# Design review of a minibinder against a Chaetothyriales CENP-V/GFA domain protein

The target was a CENP-V/GFA domain-containing protein from Chaetothyriales. Its site combined a largely hydrophobic patch of strands with the surrounding loops, and a 67-residue minibinder lay across it using its second and third helices. All structures and outcomes here were computed, and none came from a binding experiment.

Target sequence: MSTSQETQSGNGLQQDRGDSGRCLCSAVTFNVTGPPIYNVICHCVNCKGMWFRVNRRLTLISNYGRRQGGSMFHTASIFLKSQYTLHTGSESITIYDDHETQSGVSLRRGFCKVCGSKISALTPLNENIISVPAGILERAGLDWSPQKEQFCSFKARWIPEFGKDLVAQRFVKGPFGEEVIEGEGELK

Starting binder: SIEEFFKRGERVLQENRHKSYRELERVLNKFVHEFAEEKGLDLEVVQHQGILLELTVNRIIEEQEAQ

Modelled complex:
Amino acid sequence: MSTSQETQSGNGLQQDRGDSGRCLCSAVTFNVTGPPIYNVICHCVNCKGMWFRVNRRLTLISNYGRRQGGSMFHTASIFLKSQYTLHTGSESITIYDDHETQSGVSLRRGFCKVCGSKISALTPLNENIISVPAGILERAGLDWSPQKEQFCSFKARWIPEFGKDLVAQRFVKGPFGEEVIEGEGELK
Amino acid sequence: SIEEFFKRGERVLQENRHKSYRELERVLNKFVHEFAEEKGLDLEVVQHQGILLELTVNRIIEEQEAQ
């Protein structure tokens, strides 16, 4: 109700905004201050791609990301940990340590043990950030927009192109990788 | 070496502070790849650290909008 007609910045992030979130059952609650570092759409089968190296061999990791989420793509906001405050439910969060990563470094996925909602994802590759599923942020239906789209090579064919003005970068694979040539800013 | 990464990354982005968000993202992407190659570092590690340089990009964009 109090949302005003603010001018959106050139990166699409709402300035000076905070948000709050909760799992489905409200056993876990948290807030974030300020805007995310960026918002992302990911079409990955898992967070690191389809192939891992295990003892110098390539190993196909099929559909793990889709199986974990039960969705054909994921949305998330990336925050600094310093922006994130867990208020309730630390004892209700179950951590799944995914050791089947390309580097052997575990990816820590948090879930509410009461209702199953995804809460967070953390990587030791950057201990300063936390990934928060967009769907549990209270403002996600109001003013959330993605800045990046990752693993576009795995996007299911029935999913249309998201709005041209919303996504600044589309990557074939993970972050900072090869960009999709068909991007609005890349072609004619 | 991590301190060097952020100092050089900040400088490169500030040198390009007049560019659009999309152009700044490409500058950052290029820097991340070049730094990893120059230092012989695992690109995935450098890419994840590069997420923190997005804060500089965001600040530059805020400053452009304040003009």
């Amino acid at each position: 109700m109090s949302t005003s007609q603010e001018t959106q910045s050139g990166n699409g992030l709402q300035q000076d905004r905070g948000d709050s979130g909760r799992c489905l059952c409200s056993a876990v609650t948290f807030n974030v201050t300020g805007p995310p570092i960026y918002n992302v759409i990911c079409h990955c089968v898992n967070c690191k791609g389809m192939w891992f190296r295990v003892n110098r061999r390539l190993t196909l990791i099929s559909n793990y990301g889709r199986r974990q989420g039960g969705s054909m793509f994921h949305t998330a906001s990336i925050f600094l940990k310093s922006q994130y405050t867990l208020h309730t439910g630390s004892e209700s969060i179950t951590i799944y340590d995914d050791h089947e990563t390309q580097s052997g470094v575990s990816l820590r996925r948090g879930f509410c043990k009461v209702c199953g909602s995804k809460i967070s994802a953390l990587t030791p590759l950057n201990e300063n950030i936390i990934s928060v599923p967009a769907g549990i942020l209270e403002r996600a239906g109001l003013d959330w927009s993605p800045q990046k789209e990752q693993f576009c090579s795995f996007k299911a064919r029935w999913i249309p192109e998201f709005g041209k003005d919303l996504v600044a970068q589309r990557f074939v694979k993970g972050p900072f990788g090869e960009e999709v040539i068909e991007g609005e800013g890349e072609l004619k | 070496s991590i301190e060097e990464f952020f100092k050089r990354g900040e400088r490169v982005l500030q040198e390009n502070r007049h560019k659009s968000y999309r152009e700044l993202e490409r500058v950052l992407n290029k820097f991340v790849h070049e730094f990893a190659e120059e230092k012989g570092l695992d690109l995935e590690v450098v890419q994840h650290q590069g997420i923190l340089l997005e804060l500089t990009v965001n600040r530059i964009i805020e400053e452009q909008e304040a003009q």

Each mutant was made from the reference, meaning the best binder design up to that point, and compared with it.

1. Arg22→Gln + Gln49→Val changed two binder residues that hydrogen-bonded to the target's backbone, Arg22 at Val167 and Ala168, and Gln49 at Leu125. The pair was predicted to be strongly deleterious. The mutant could not be placed reliably on the target. Loss of those bonds may have been responsible, but the two effects were not separated.

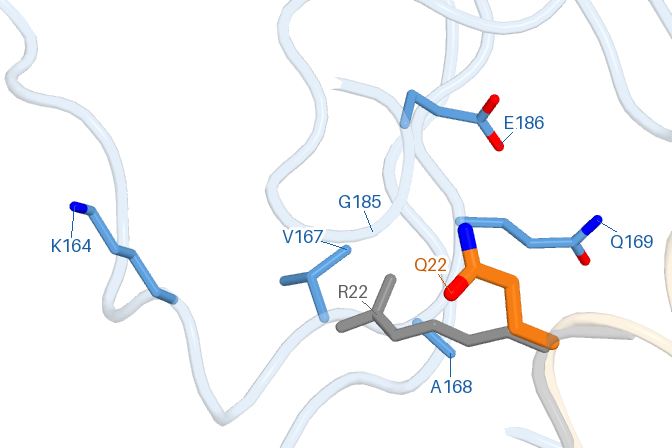
Arg22→Gln overlaid on the reference pose near target Val167 and Ala168, with the old side chain gray, the new one orange and target residues blue. The close-ups each come from a single predicted structure, whose polar contacts are dashed; some don't hold up in repeat predictions, and the text doesn't count them.

2. Asn58→Pro + Glu62→Gln altered helix 3, where Asn58 hydrogen-bonded to target Asn11 and the Ile37 backbone, and Glu62 rested against target Gln15. This was a far poorer predicted binder, with no dependable binding mode. Proline was the likelier cause, since it lacks the side-chain amide and disrupts helices, although it was not tested alone.

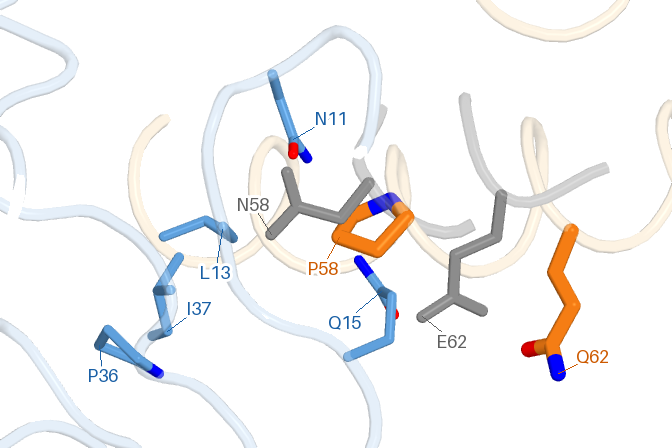
Asn58→Pro + Glu62→Gln overlaid on the reference pose, with target Asn11, Gln15 and Ile37.

3. Leu55→Arg replaced a side chain that lay against target Ile37 and Leu80. The mutation was predicted to be deleterious. Arginine reached the same two residues, so the cost probably came from placing a charge on a hydrophobic surface.

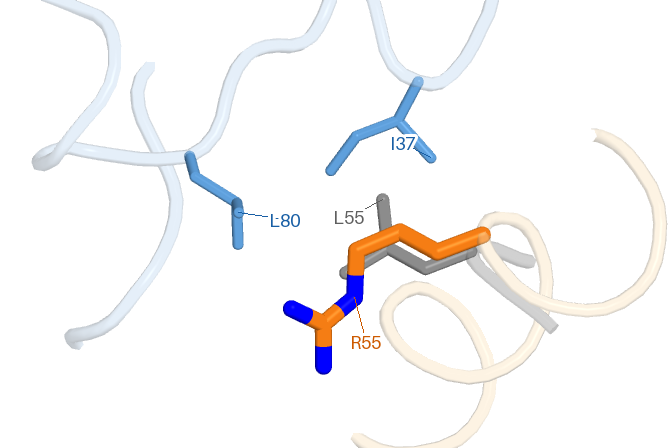
Leu55→Arg beside target Ile37 and Leu80.

4. Glu44→Val changed a residue early in helix 3 that touched target Leu125. Predicted binding fell sharply, and the binder's placement became uncertain. That contact alone hardly explained so large an effect; the lost negative charge or valine's low helix propensity may have contributed.

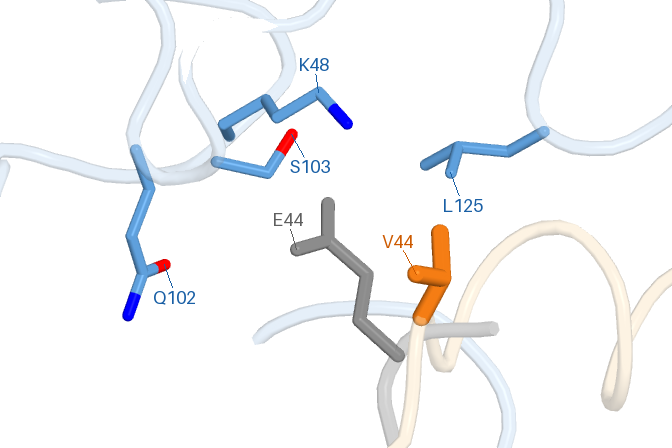
Glu44→Val overlaid on the reference pose near target Lys48, Ser103 and Leu125.

5. Glu25→Leu + Glu62→Ala removed two acids. Glu25 had formed a salt bridge with target Lys148 and touched Gln169, while Glu62 had met target Gln15. The mutant was a better predicted binder and became the reference. Leu25 kept the Gln169 contact without the salt bridge, and Ala62 only grazed Gln15. Binder His33 lost its bond to the target's Phe176 backbone, and binder Glu54 its contact with target Ile37. Because Glu54 also paired with Lys148, a second acid may have been less useful than a nonpolar side chain, though neither mutation could be credited alone.

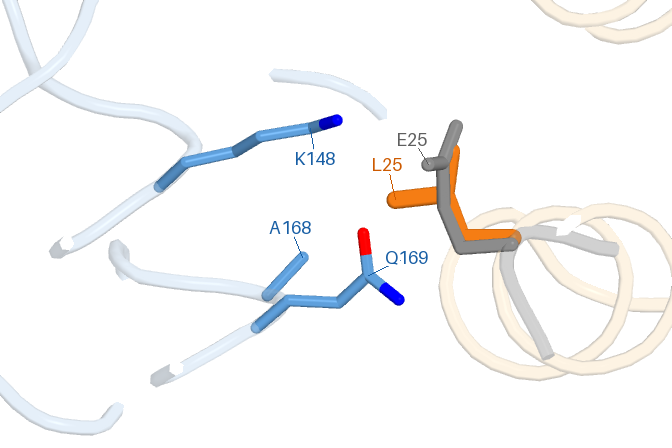
Glu25→Leu with target Lys148, Ala168 and Gln169.

6. Glu44→Lys + Ile61→Tyr reversed a charge beside target Leu125 and enlarged the residue resting on target Gly10. The combination was predicted to be highly deleterious and gave no trustworthy arrangement of the complex. As in mutant 4, binder position 44 had lost its acid, but the bulky tyrosine could also have been responsible.

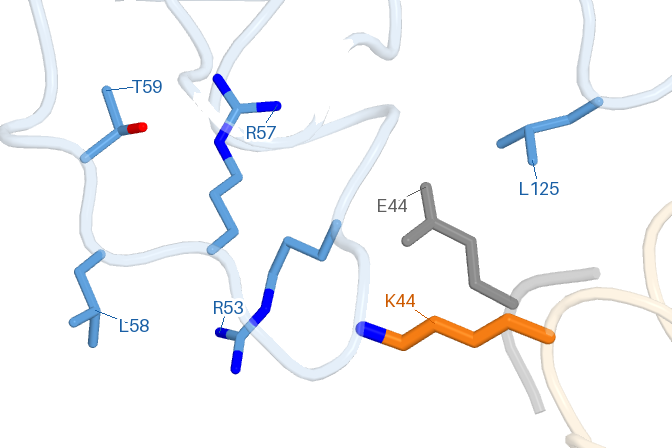
Glu44→Lys with target Arg53, Arg57 and Leu125.

7. Ile51→Thr put a smaller, polar residue where isoleucine nestled among target Ile37, Tyr38, Ile129 and Pro175. The result was a poorer predicted binder. Of those partners, threonine retained only Ile37, and binder Gln49, Leu52 and Glu65 lost contacts too. Gains around target Phe176 and Glu179 did not compensate, suggesting that this hydrophobic hollow needed filling.

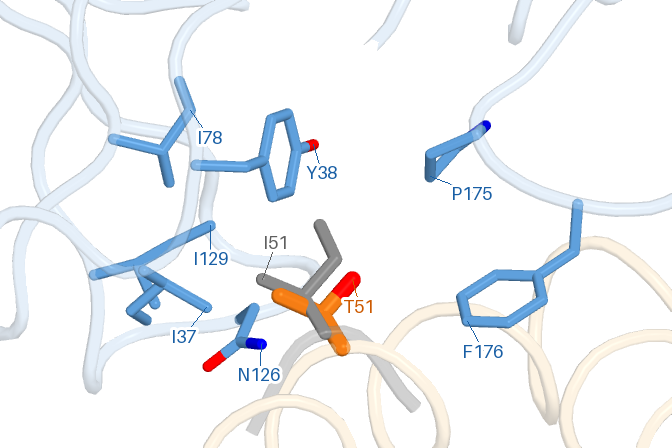
Ile51→Thr among target Ile37, Tyr38, Ile129 and Pro175.

8. Glu54→Leu replaced the acid that lay against target Tyr38 and formed a salt bridge with Lys148. It was predicted to be deleterious. Leucine touched target Ile37, Tyr38, Lys148 and Phe176, yet this broader packing apparently could not replace the charge pair. With binder Glu25 already gone, the lysine had lost both of its original acidic partners.

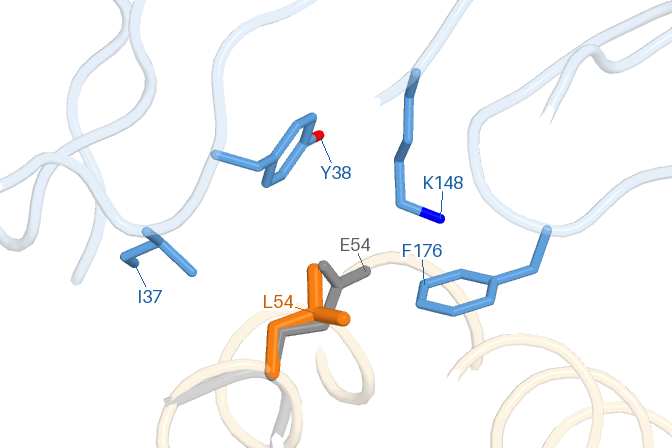
Glu54→Leu with target Ile37, Tyr38, Lys148 and Phe176.

9. Val45→Tyr enlarged a residue that only brushed target Leu125. The mutation was predicted to be beneficial and was carried forward. Tyrosine made similarly little contact there, while a hydrogen bond appeared elsewhere between binder Asn29 and target Glu179. The local contacts did not explain the gain; removing a β-branched residue from the helix may have helped.

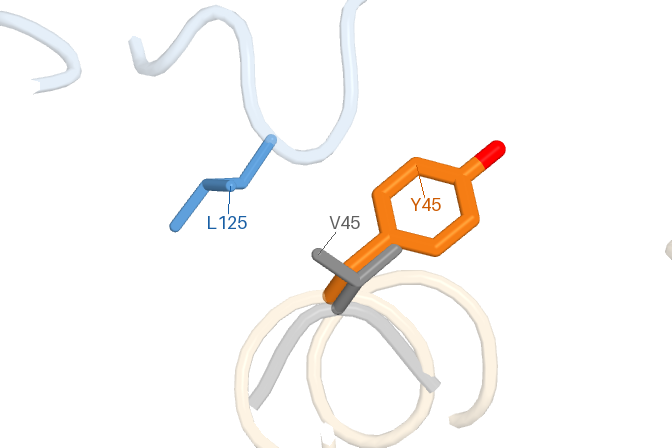
Val45→Tyr beside target Leu125.

10. Ile51→Thr + Leu52→Ile changed neighbours in helix 3. Ile51 had contacted target Ile37, Tyr38, Ile129 and Phe176, and Leu52 had met target Asn128. This mutant was a poorer predicted binder than the new reference. Thr51 again kept only Ile37, Ile52 touched Ile129, and the binder's Asn29 lost its bond to target Glu179. In light of mutant 7, the threonine probably imposed a cost that Ile52 could not repair.

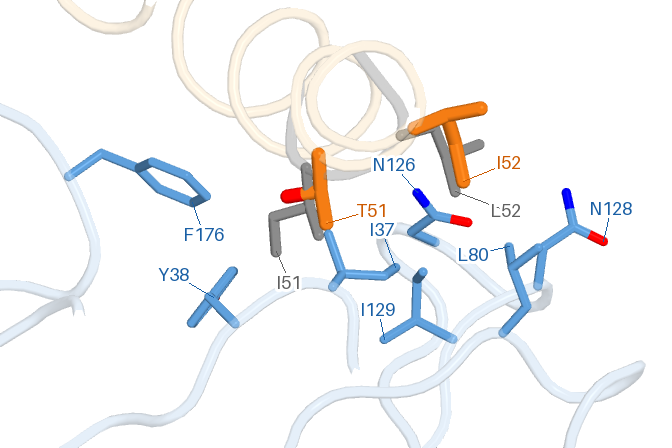
Ile51→Thr + Leu52→Ile with target Ile37, Tyr38, Asn128 and Ile129.

11. Gln47→Glu + Glu54→Leu added an acid at a position touching target Phe176 and removed the one engaging target Tyr38 and Lys148. Together they were predicted to be deleterious. Glu47 stayed on Phe176, and Leu54 contacted target Ile37, Tyr38 and Lys148. Other contacts shifted, but the missing salt bridge offered the simplest explanation, as in mutant 8.

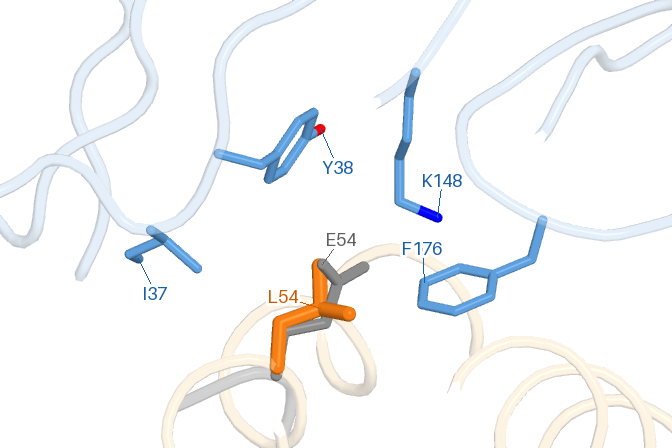
Glu54→Leu amid target Ile37, Tyr38, Lys148 and Phe176.

12. Arg22→Lys exchanged the residue that hydrogen-bonded to the target backbone at Lys164 and Val167 and leaned on Ala168. The swap was predicted to be neutral and was not kept. Lysine held the Ala168 contact and traded the backbone bonds for a salt bridge with target Glu182, perhaps an even exchange. Binder Asn29 also lost its bond to target Glu179, which argued against that bond being essential.

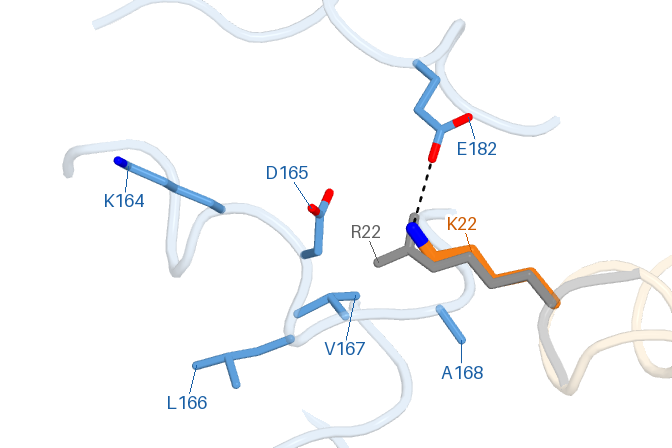
Arg22→Lys with target Lys164, Val167, Ala168 and Glu182.

13. His33→Leu altered a helix 2 residue that no longer had a persistent target contact. The mutant was a better predicted binder and took over as the reference. Leu33 settled against target Gly177. Binder Val32 and Gln47 gained contacts with target Phe176 and Pro175, respectively, and the binder's Leu25 backbone bonded to target Gln169. Leucine may have let the helices sit more snugly around this loop.

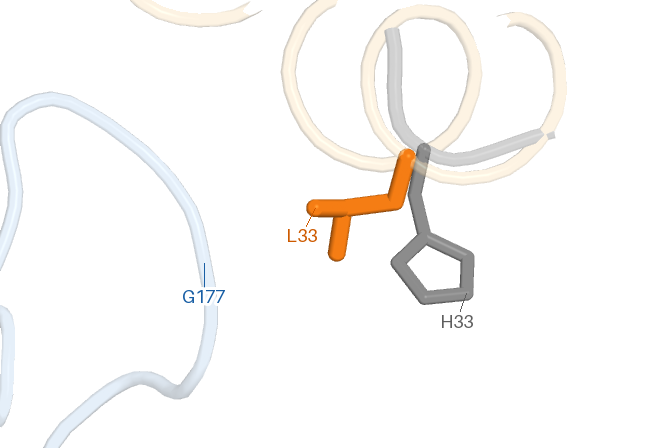
His33→Leu beside target Gly177.

14. Arg11→Glu reversed a charge on helix 1, at a position with no lasting target contact. Its predicted effect was neutral, and the reference stood. Glutamate also stayed clear of the target, which probably explained the tolerance.

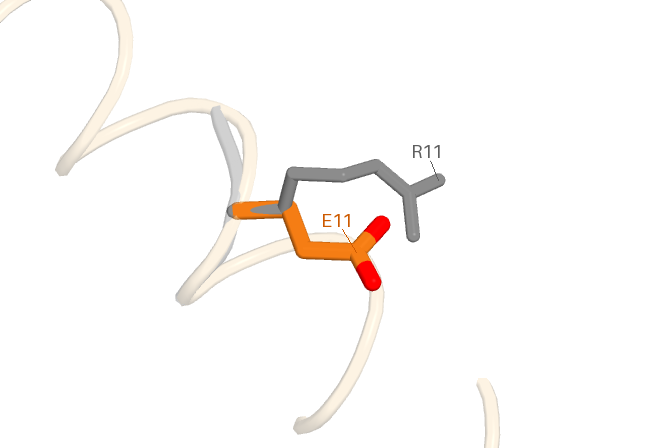
Arg11→Glu, with no target residue near enough to be drawn.

15. Glu44→Asp + Gln49→Val changed two partners of target Leu125: Glu44 lay against it and Gln49 bonded to its backbone. The pair was predicted to be deleterious. Asp44 made no sustained contact, Val49 only skimmed target Asn126, and binder Tyr45 and His48 parted from target Leu125 and Pro175, respectively. A looser hold on the Leu125 loop was a plausible cause. The penalty was milder than with valine or lysine at position 44, hinting that the acid mattered, although the backgrounds differed.

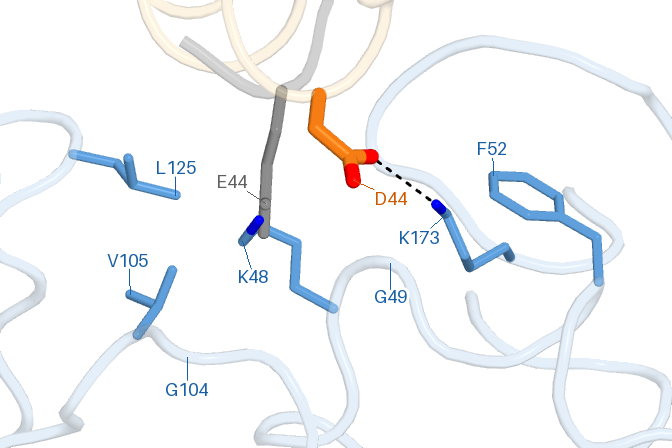
Glu44→Asp with target Lys48, Leu125 and Lys173.

16. Gln47→Ala trimmed a side chain that touched target Pro175 and Phe176 and hydrogen-bonded to the latter's backbone. A poorer predicted binder resulted. Alanine still met Phe176 but lost both the bond and the Pro175 contact, suggesting that glutamine's reach and amide were useful here.

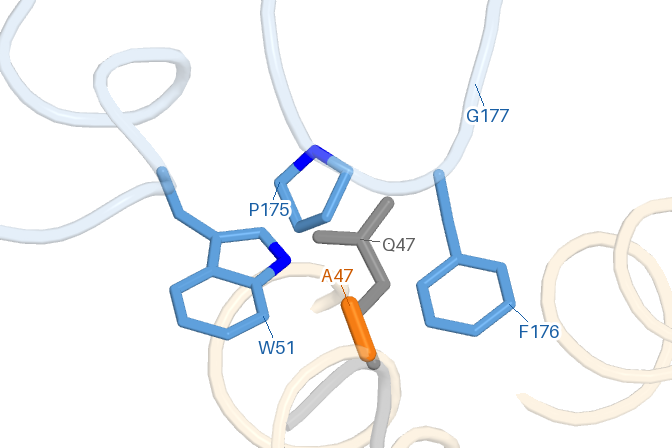
Gln47→Ala with target Pro175, Phe176 and Gly177.

17. Glu65→Arg reversed a charge near the binder's C-terminus, where glutamate touched target Ser9 and bonded to the Gly10 backbone. The mutation was predicted to be neutral and was not adopted. Arginine made only glancing contact with both, so these peripheral interactions probably contributed little.

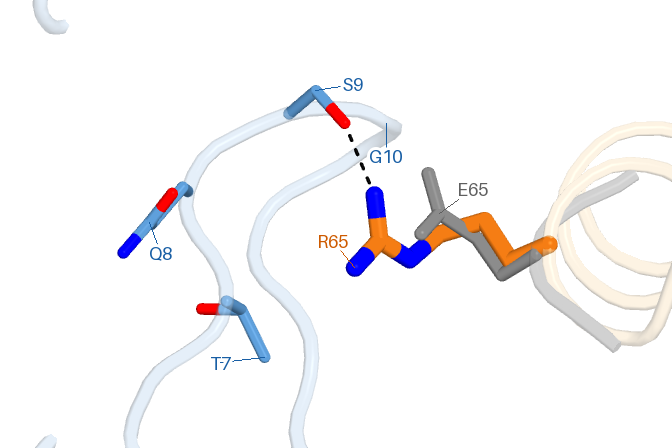
Glu65→Arg near target Ser9 and Gly10.

18. Tyr21→Lys replaced a ring set among target Gly10, Asn11, Gln147 and Ala168. This was a much poorer predicted binder. Lysine found no stable partner, and binder Glu54, Asn58 and Ile61 lost interactions with target Phe176, Asn11 and Gly10, respectively. The ring appeared to bridge separate target loops and to help seat helix 3 as well.

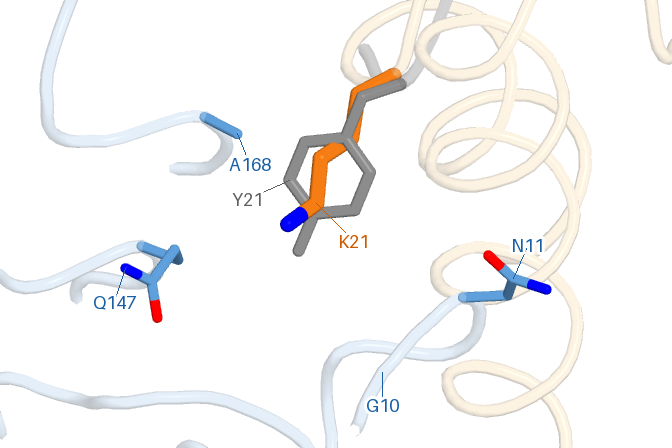
Tyr21→Lys with target Gly10, Asn11, Gln147 and Ala168.

The best design was mutant 13, which carried Glu25→Leu + His33→Leu + Val45→Tyr + Glu62→Ala. It was a far better predicted binder than the starting design, and its interface was modelled with confidence.

Final binder: SIEEFFKRGERVLQENRHKSYRELLRVLNKFVLEFAEEKGLDLEYVQHQGILLELTVNRIIAEQEAQ

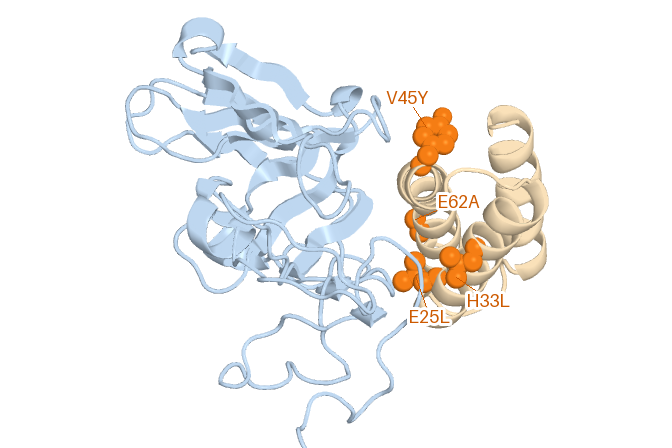
The final complex, with the target pale blue, the binder pale orange and side chains that differ from the start as orange spheres.

Overall, the predictions favored a hydrophobic centre on helix 3, with binder Ile51 and Leu55 covering target Ile37, Tyr38, Leu80 and Ile129, and an adjacent acid, binder Glu54, paired with target Lys148. They also favored the ring of binder Tyr21 between the target's loops, the long amide of Gln47 at the target's Phe176 backbone, and glutamate at binder position 44 near target Leu125. Leucine at binder position 33 and tyrosine at 45 each helped individually, whereas Leu25 and Ala62 were supported only as a pair. The case for keeping the backbone-binding amides of binder Gln49 and Asn58 likewise rested on double mutants.

Either arginine or lysine served at binder position 22, and positions 11 and 65 tolerated charge reversal. The predictions disfavored polar or charged replacements at binder positions 51 and 55, trading the salt bridge at 54 for extra packing, removing the ring at 21 or the acid at 44, shortening residue 47 and, most likely, placing proline within helix 3.